# Redesigning an antibody Fv against a bacterial acetyltransferase

A lysine stands out at this site, carrying its positive charge on a loop just two residues past a cysteine. It belongs to a ribosomal-protein-alanine N-acetyltransferase from Eubacteriales, possibly one domain of the full protein. The binder is an antibody Fv. All structures and outcomes here are computed, from assessments of predicted interfaces, and none is measured.

Target: MRVYKDKKLTKVVCNNCGKNIKVNNSTIEEGVFFADYKWGYFSKKDGREDTFDLCEKCYDEITEKFLYKINTKNYTELL

Starting design: VH: DVQLQESGPSLVKPSQTLSLTCSVTGDSGTSFPLSWIRKFPGNRLEYMGYVYYEDDKYYNPSLKSRISITRDTSKNQYYLDLNSVTTEDTATYYCANTPYGYWGQGTLVTVSA VL: DIVLTQSPATLSVTPGNSVSLSCRASQSVAILFHWYQQKSHESPRLLIKAASERASGIPSRFSGSGSGTDFTLSINSVETEDFGMYFCQQTFDDDLTFGGGTKLEIK

Structure prediction before any mutation:
Amino acid sequence: MRVYKDKKLTKVVCNNCGKNIKVNNSTIEEGVFFADYKWGYFSKKDGREDTFDLCEKCYDEITEKFLYKINTKNYTELL
Amino acid sequence: DVQLQESGPSLVKPSQTLSLTCSVTGDSGTSFPLSWIRKFPGNRLEYMGYVYYEDDKYYNPSLKSRISITRDTSKNQYYLDLNSVTTEDTATYYCANTPYGYWGQGTLVTVSA
Amino acid sequence: DIVLTQSPATLSVTPGNSVSLSCRASQSVAILFHWYQQKSHESPRLLIKAASERASGIPSRFSGSGSGTDFTLSINSVETEDFGMYFCQQTFDDDLTFGGGTKLEIK
Repeated sequence: MRVYKDKKLTKVVCNNCGKNIKVNNSTIEEGVFFADYKWGYFSKKDGREDTFDLCEKCYDEITEKFLYKINTKNYTELL
Repeated sequence: DVQLQESGPSLVKPSQTLSLTCSVTGDSGTSFPLSWIRKFPGNRLEYMGYVYYEDDKYYNPSLKSRISITRDTSKNQYYLDLNSVTTEDTATYYCANTPYGYWGQGTLVTVSA
Repeated sequence: DIVLTQSPATLSVTPGNSVSLSCRASQSVAILFHWYQQKSHESPRLLIKAASERASGIPSRFSGSGSGTDFTLSINSVETEDFGMYFCQQTFDDDLTFGGGTKLEIK
């Protein structure tokens, strides 16, 4: 969950466990999974946009329960 | 479903350490921060702090010099230690995962000579 | 510390009437704000999370509203089981704080 004040990011909270994600001067300083999805024409949710945040622990716990493993690609240069 | 239960002494003498255990049973399907909260006579609630992982802790500044919150993941237990207690530490102590709504039953601790 | 001020301290009501409980934060907590009920000799029970979202199993006569600094808990048609203490809480920062409570009692 994200909170803005005067169009600046002030708070990020894990939707699953309530953990506060570190934010300093509108910069996220801790690992977080941000989901932002717009449901399309074929969905019963057409025209709906969902957003949420997961801390790394919650992301790992949720994705470990998937029937099939997530696809992972490791990059050698990040910036 | 998750159940939380506090345990420990109901009477502690001034200057001693108050030590409580929170036992967690059941399965919520997720890990959560475990908080300690106390309710004073007169219905005032005070947040004491939390522990999530070994390094992810917070203590209320008013208690910072006296409090320790720890966990044993193998036993699914959480511990509260409050040093150098006075009669002003008399309260009902709860473990909880706010705002998920899991609260222990609470345990009354009286600090008296 | 973010101070939460609840009002009134005591609310006397006849069952069947509707009431509103107020909580004001000393600074914005956005919607990271929650309501609890505590009956005598019981643990607190989560009623409303994130200002307006009813917790699981909470009757629809309970509703929450507000954001930022001013929050309201509304109870439509108070039932005898609703009497007790009501507390507000913020989780906007790690230094979590509670309001002083409102006692809902039978008139």

Numbering runs sequentially along each chain. At the start, the heavy chain faces that lysine, target Lys19, and the helix bearing Lys57 and Glu61. The light chain meets target strand residues Met1, Val3, Lys11 and Val13. Each round is compared with the baseline, the best design so far.

## Round 1: heavy-chain Gly29→His and Ser31→Thr, light-chain Ile31→Thr

Heavy-chain Gly29 hydrogen-bonds to target Lys65 through its backbone, and Ser31 bonds to Glu61. Light-chain Ile31 rests on target Met1. What does replacing all three do?

Prediction: The rank holds about level, and the baseline stays. His29 finds no steady partner, heavy-chain Thr31 settles against Lys57, and light-chain Thr31 only grazes Met1. The lost contacts may be minor, or offset by the new one.

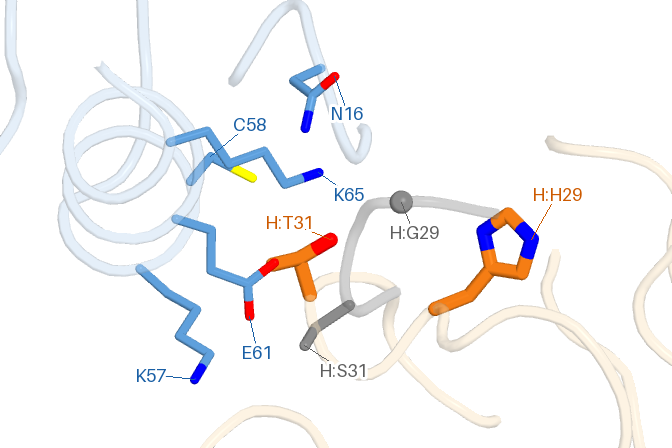
Heavy-chain Ser31→Thr and Gly29→His near target Lys57, Glu61 and Lys65, with old side chains gray, new ones orange and target residues blue. Dashes in these pictures mark polar contacts in a single prediction; only those that persist from model to model count as bonds in the text.

## Round 2: heavy-chain Tyr53→Gly

Tyr53, in CDR-H2, lies against target Lys57. What happens without its side chain?

Prediction: Predicted affinity is about unchanged, so Tyr53 stays. Glycine hardly reaches Lys57, suggesting that the ring contributes little.

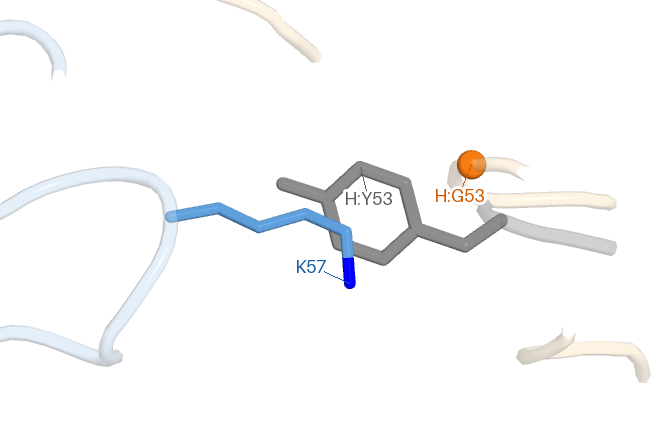
Heavy-chain Tyr53→Gly beside target Lys57.

## Round 3: heavy-chain Tyr52→Ala, light-chain Asp94→Gln

Tyr52 contacts target Cys17, Lys19 and Lys57, while Asp94 hydrogen-bonds to target Asn20. How do alanine and glutamine compare?

Prediction: The design ranks far lower and is dropped. No reliable complex emerges. Losing a ring that spans loop and helix is a plausible cause, though Gln94 may share the blame.

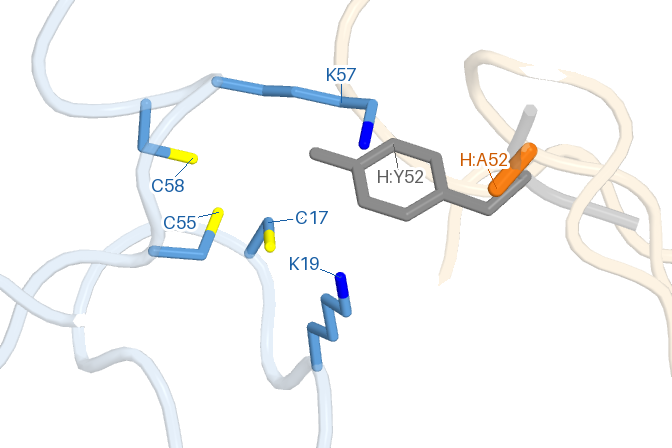
Heavy-chain Tyr52→Ala with target Cys17, Lys19 and Lys57.

## Round 4: heavy-chain Ser31→Tyr and Tyr52→Asp

Ser31 bonds to target Glu61, and Tyr52 touches both Lys19 and Lys57. What comes of a ring at 31 and an acid at 52?

Prediction: Predicted affinity decreases, and the baseline stands. The binding geometry is uncertain. Aspartate's charge may not make up for the lost ring, or Tyr31 may crowd the helix.

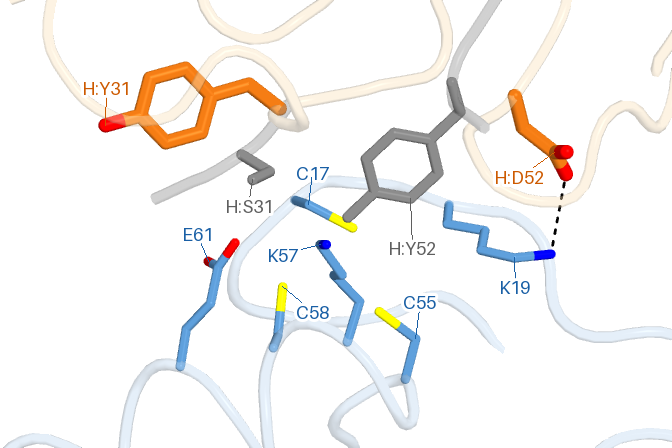
Heavy-chain Tyr52→Asp and Ser31→Tyr near target Cys17, Lys19, Lys57 and Glu61.

## Round 5: heavy-chain Tyr53→Gln, light-chain Asp93→Asn

Tyr53 leans on target Lys57, and Asp93 skims target Lys11 and Asn20. How do two neutral amides fare?

Prediction: This pair ranks lower and is discarded, with no dependable placement to explain why. Since position 53 tolerates glycine, losing the negative charge near Lys11 is one suspect.

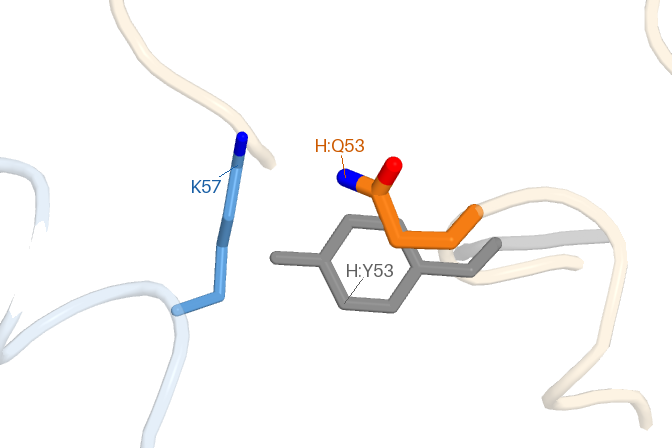
Heavy-chain Tyr53→Gln next to target Lys57.

## Round 6: heavy-chain Pro33→Ile, light-chain Phe92→Trp

Pro33 just brushes target Cys17. Phe92, in CDR-L3, lies against target Lys11 and bonds to it through the backbone. What do larger side chains do here?

Prediction: Predicted affinity increases, and both changes enter the baseline. Ile33 meets Lys19. Trp92 keeps the Lys11 contacts, reaches target Val3 and adds a backbone bond to Asn20, while heavy-chain Gly29 loses its bond to Lys65. A lysine's stem is nonpolar, so either change could help by covering more greasy surface.

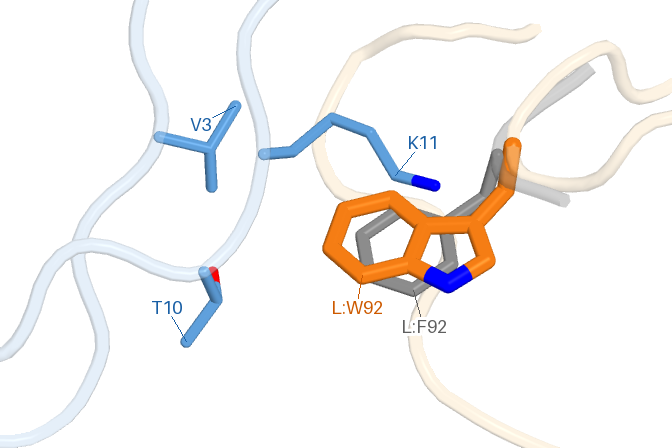
Light-chain Phe92→Trp with target Val3, Thr10 and Lys11.

## Round 7: heavy-chain Pro99→His

Pro99, in CDR-H3, has no consistent contact with the target. Does histidine make a difference?

Prediction: The design ranks higher and becomes the baseline. His99 rests on target Gly18, and heavy-chain Tyr50 now meets Lys19. Glycine leaves the loop backbone exposed, which probably suits a flat ring.

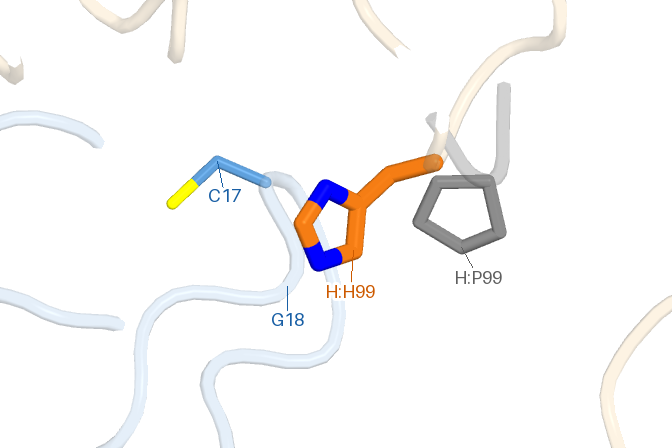
Heavy-chain Pro99→His beside target Cys17 and Gly18.

## Round 8: heavy-chain Tyr52→Lys and Tyr100→Gly

Tyr52 spans target Cys17, Lys19 and Lys57. Tyr100 sits against target Asn16 and bonds to its backbone. What follows when both are replaced?

Prediction: Predicted affinity decreases sharply, and both tyrosines stay. The complex cannot be placed with confidence. Lys52 would put positive charge between two lysines, and Gly100 has no side chain to offer Asn16, so both could hurt.

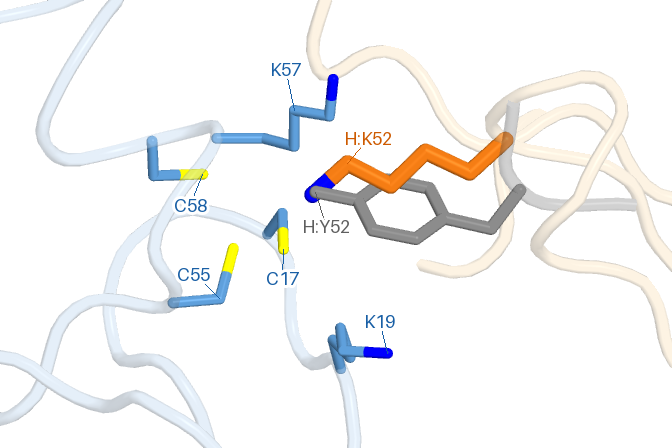
Heavy-chain Tyr52→Lys with target Cys17, Lys19 and Lys57.

## Round 9: heavy-chain Tyr52→Phe, Tyr53→Asp and Tyr100→Arg

These tyrosines cover target Cys17, Lys19 and Lys57 from position 52, Lys57 from 53, and Asn16 from 100. How does this trio of replacements fare?

Prediction: It ranks higher, and all three carry forward. Phe52 keeps the ring's contacts, adds target Cys55 and forms a backbone bond to Lys57. Asp53 makes a salt bridge with Lys57, Arg100 preserves the bond to Asn16's backbone, and heavy-chain Ile33 gains Cys17.

Against that, light-chain Trp92 loses its Asn20 bond, and heavy-chain Arg71 brings a like charge near Lys57. The hydroxyl at 52 seems dispensable, but no single change can claim the gain.

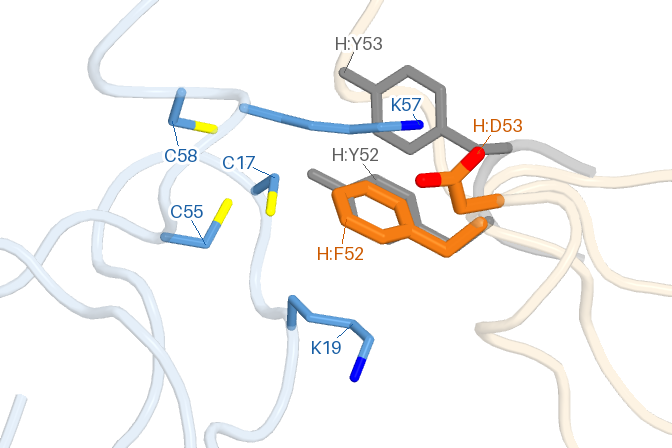
Heavy-chain Tyr52→Phe and Tyr53→Asp near target Cys17, Lys19, Cys55 and Lys57.

## Round 10: light-chain Ala55→Val and Leu96→Tyr

Neither Ala55, in CDR-L2, nor Leu96, in CDR-L3, steadily touches the target. Does changing them matter?

Prediction: Predicted affinity increases, making this the baseline. Val55 remains out of contact, and Tyr96 only grazes target Gly18 and Asn20. Light-chain Thr91 and Trp92, however, both gain backbone bonds to Asn20. The benefit may be indirect, through the positioning of CDR-L3.

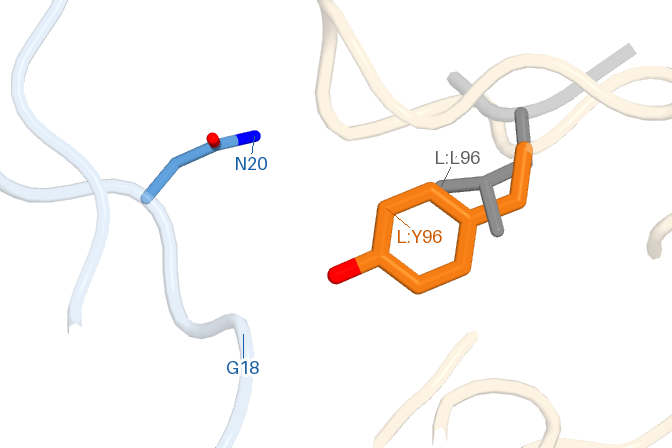
Light-chain Leu96→Tyr near target Gly18 and Asn20.

## Round 11: heavy-chain Tyr50→Glu, light-chain Trp92→Tyr and Asp93→Asn

Tyr50 rests on target Lys19. Trp92 covers target Val3 and Lys11, with backbone bonds to Lys11 and Asn20, which Asp93 also skims. What is the effect of changing all three?

Prediction: The variant ranks lower and is set aside. Glu50 and Asn93 make no lasting contact. Tyr92 keeps Lys11 and bonds to target Thr10 but gives up Val3, and light-chain positions 91, 92 and 94 all lose their Asn20 bonds. These losses probably outweigh new heavy-chain bonds to Glu61.

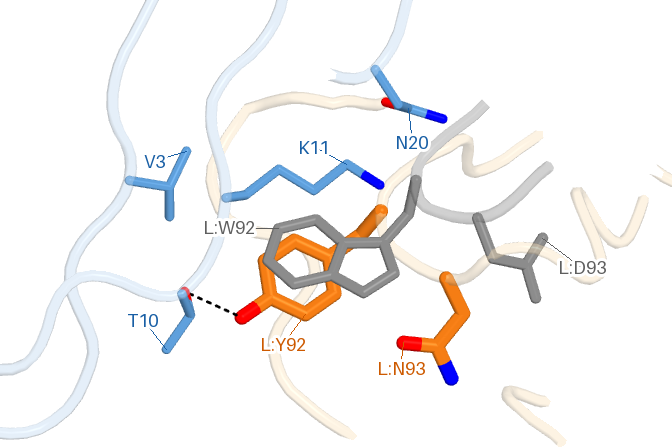
Light-chain Trp92→Tyr and Asp93→Asn with target Val3, Thr10, Lys11 and Asn20.

## Round 12: heavy-chain Asp53→Ser

Asp53 sits against target Lys57 and forms a salt bridge with it. How does serine compare?

Prediction: The rank barely moves, and Asp53 stays. Ser53 scarcely meets Lys57, while heavy-chain Thr30 gains a backbone bond to it. The salt bridge appears optional or easily compensated.

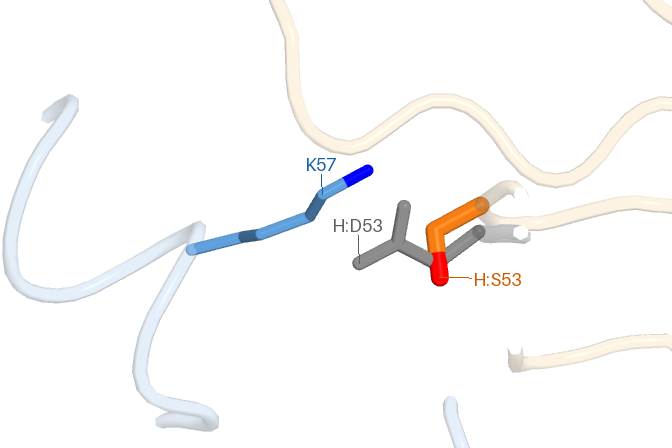
Heavy-chain Asp53→Ser beside target Lys57.

## Round 13: heavy-chain Ser31→Thr and Phe52→Pro

Ser31 contacts target Lys57 and Cys58 and bonds to Glu61. Phe52 covers Cys17, Lys19 and Lys57. What do threonine and proline bring?

Prediction: Predicted affinity decreases, so neither is kept. Thr31 retains serine's contacts and adds more with Glu61, but Pro52 only brushes Lys57. Heavy-chain Tyr50 also leaves Lys19, and light-chain Thr91 loses Asn20. The missing ring is the likelier cause.

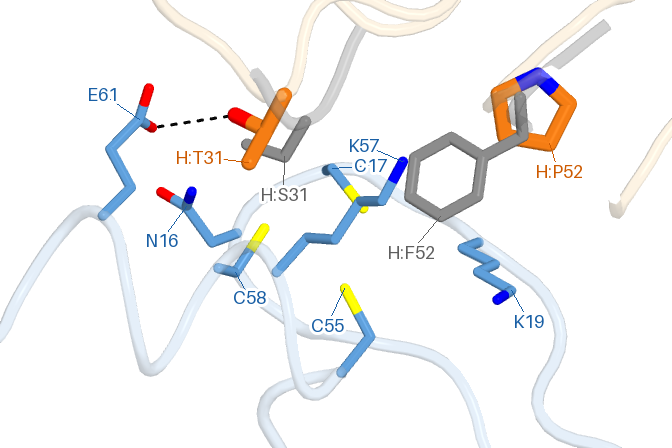
Heavy-chain Ser31→Thr and Phe52→Pro near target Cys17, Lys19, Lys57 and Glu61.

## Round 14: heavy-chain Leu34→Trp and Asp56→Glu

Leu34 has no steady target contact. Asp56 forms a salt bridge with target Lys19, close to the like charge of Glu30. Does extra size change anything?

Prediction: The two designs rank about equally, and the baseline remains. Trp34 finds no partner, and Glu56 reproduces both charge interactions, which may explain the tie. Heavy-chain Tyr50's Lys19 contact and Phe52's backbone bond disappear at little apparent cost.

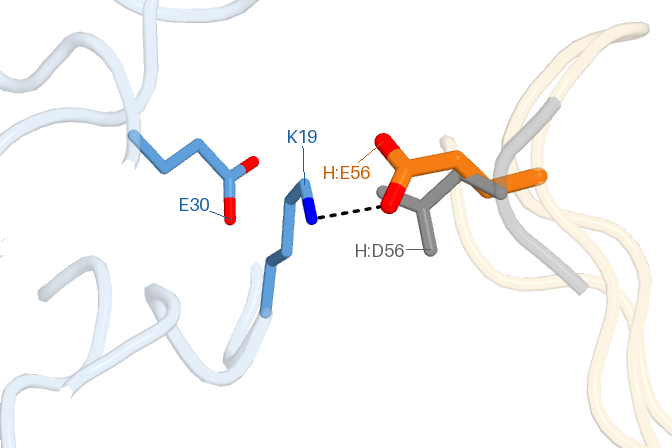
Heavy-chain Asp56→Glu with target Lys19 and Glu30.

## Round 15: heavy-chain Thr30→Asn and Asp53→Gly

Thr30 bonds to target Glu61 through its backbone, and Asp53 pairs with Lys57. Where do asparagine and glycine leave the design?

Prediction: Predicted affinity stays roughly level, and the changes are not adopted. Asn30 keeps the backbone bond, and heavy-chain Ser31 adds one to Glu61. The salt bridge and Phe52's backbone bond go, but so does Arg71's unfavorable closeness to Lys57, so the effects may cancel.

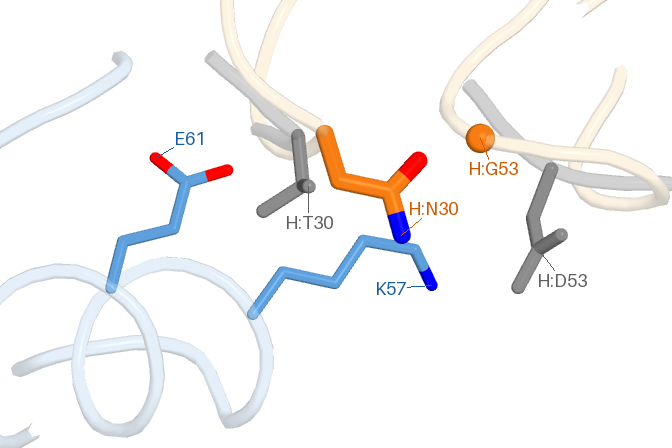
Heavy-chain Thr30→Asn and Asp53→Gly near target Lys57 and Glu61.

## Round 16: heavy-chain His99→Thr, light-chain Trp92→Asp

His99 rests on target Gly18, and Trp92 covers Val3 and Lys11. How do smaller polar residues perform?

Prediction: They rank lower, and the baseline holds. Thr99 keeps Gly18 and bonds to Cys17's backbone. Asp92 forms a salt bridge with target Lys5 but loses tryptophan's packing and its Asn20 bond. Light-chain Ala30 leaves Val3 as well, and heavy-chain Tyr50 leaves Lys19. The new polar contacts probably cannot repay the lost coverage.

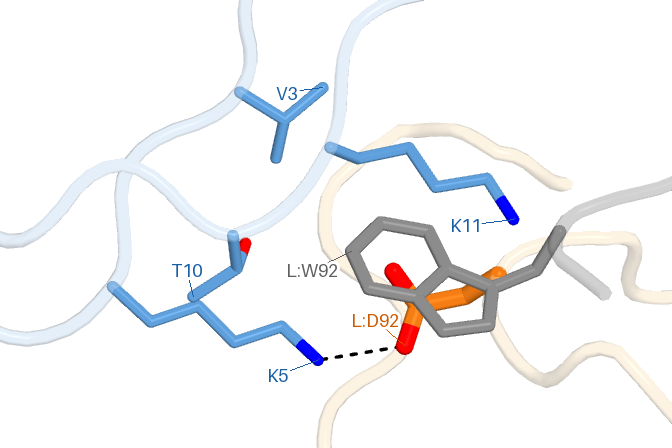
Light-chain Trp92→Asp with target Val3, Lys5 and Lys11.

## The final design

The best design comes from round 10. It ranks far higher than the start, with a confidently predicted interface. It carries heavy-chain Pro33→Ile, Tyr52→Phe, Tyr53→Asp, Pro99→His and Tyr100→Arg, plus light-chain Ala55→Val, Phe92→Trp and Leu96→Tyr.

Final design: VH: DVQLQESGPSLVKPSQTLSLTCSVTGDSGTSFILSWIRKFPGNRLEYMGYVFDEDDKYYNPSLKSRISITRDTSKNQYYLDLNSVTTEDTATYYCANTHRGYWGQGTLVTVSA VL: DIVLTQSPATLSVTPGNSVSLSCRASQSVAILFHWYQQKSHESPRLLIKAASERVSGIPSRFSGSGSGTDFTLSINSVETEDFGMYFCQQTWDDDYTFGGGTKLEIK

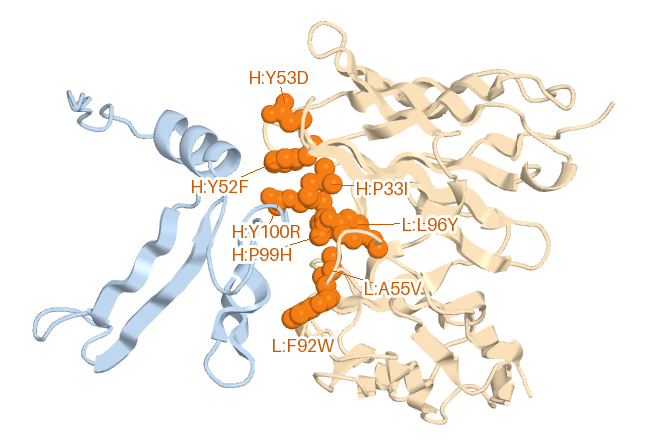
The whole final complex, with the target pale blue, the binder pale orange and side chains that differ from the start as orange spheres.

## What this target wants

The predictions favor an aromatic ring at heavy-chain 52, spanning target Cys17, Lys19 and Lys57. Every design with alanine, aspartate, lysine or proline there ranks lower, though each carries another change too. Around it, they favor nonpolar Ile33 against Cys17 and Lys19, and His99 over Gly18, the only gain traced to a single change.

The best model also has heavy-chain polar partners: a small hydroxyl side chain at 31 for Glu61, an acid at 56 for Lys19, and a hydrogen-bond donor at 100 for Asn16's backbone. Heavy-chain 53 is more permissive, accepting serine or glycine.

On the light chain, the predictions favor a large ring at 92 over target Val3 and Lys11, with CDR-L3 placed to hydrogen-bond to Asn20. Leu32 supplies nonpolar contact with Met1, Lys11 and Val13. Asp93 is worth keeping, since both designs with Asn93 rank lower, although that change is never tested alone.

Above all, the predictions argue against trading the rings at heavy-chain 50 and 52 or light-chain 92 for acids just because lysines are near. These lysines seem to reward coverage of their stems more than another opposite charge.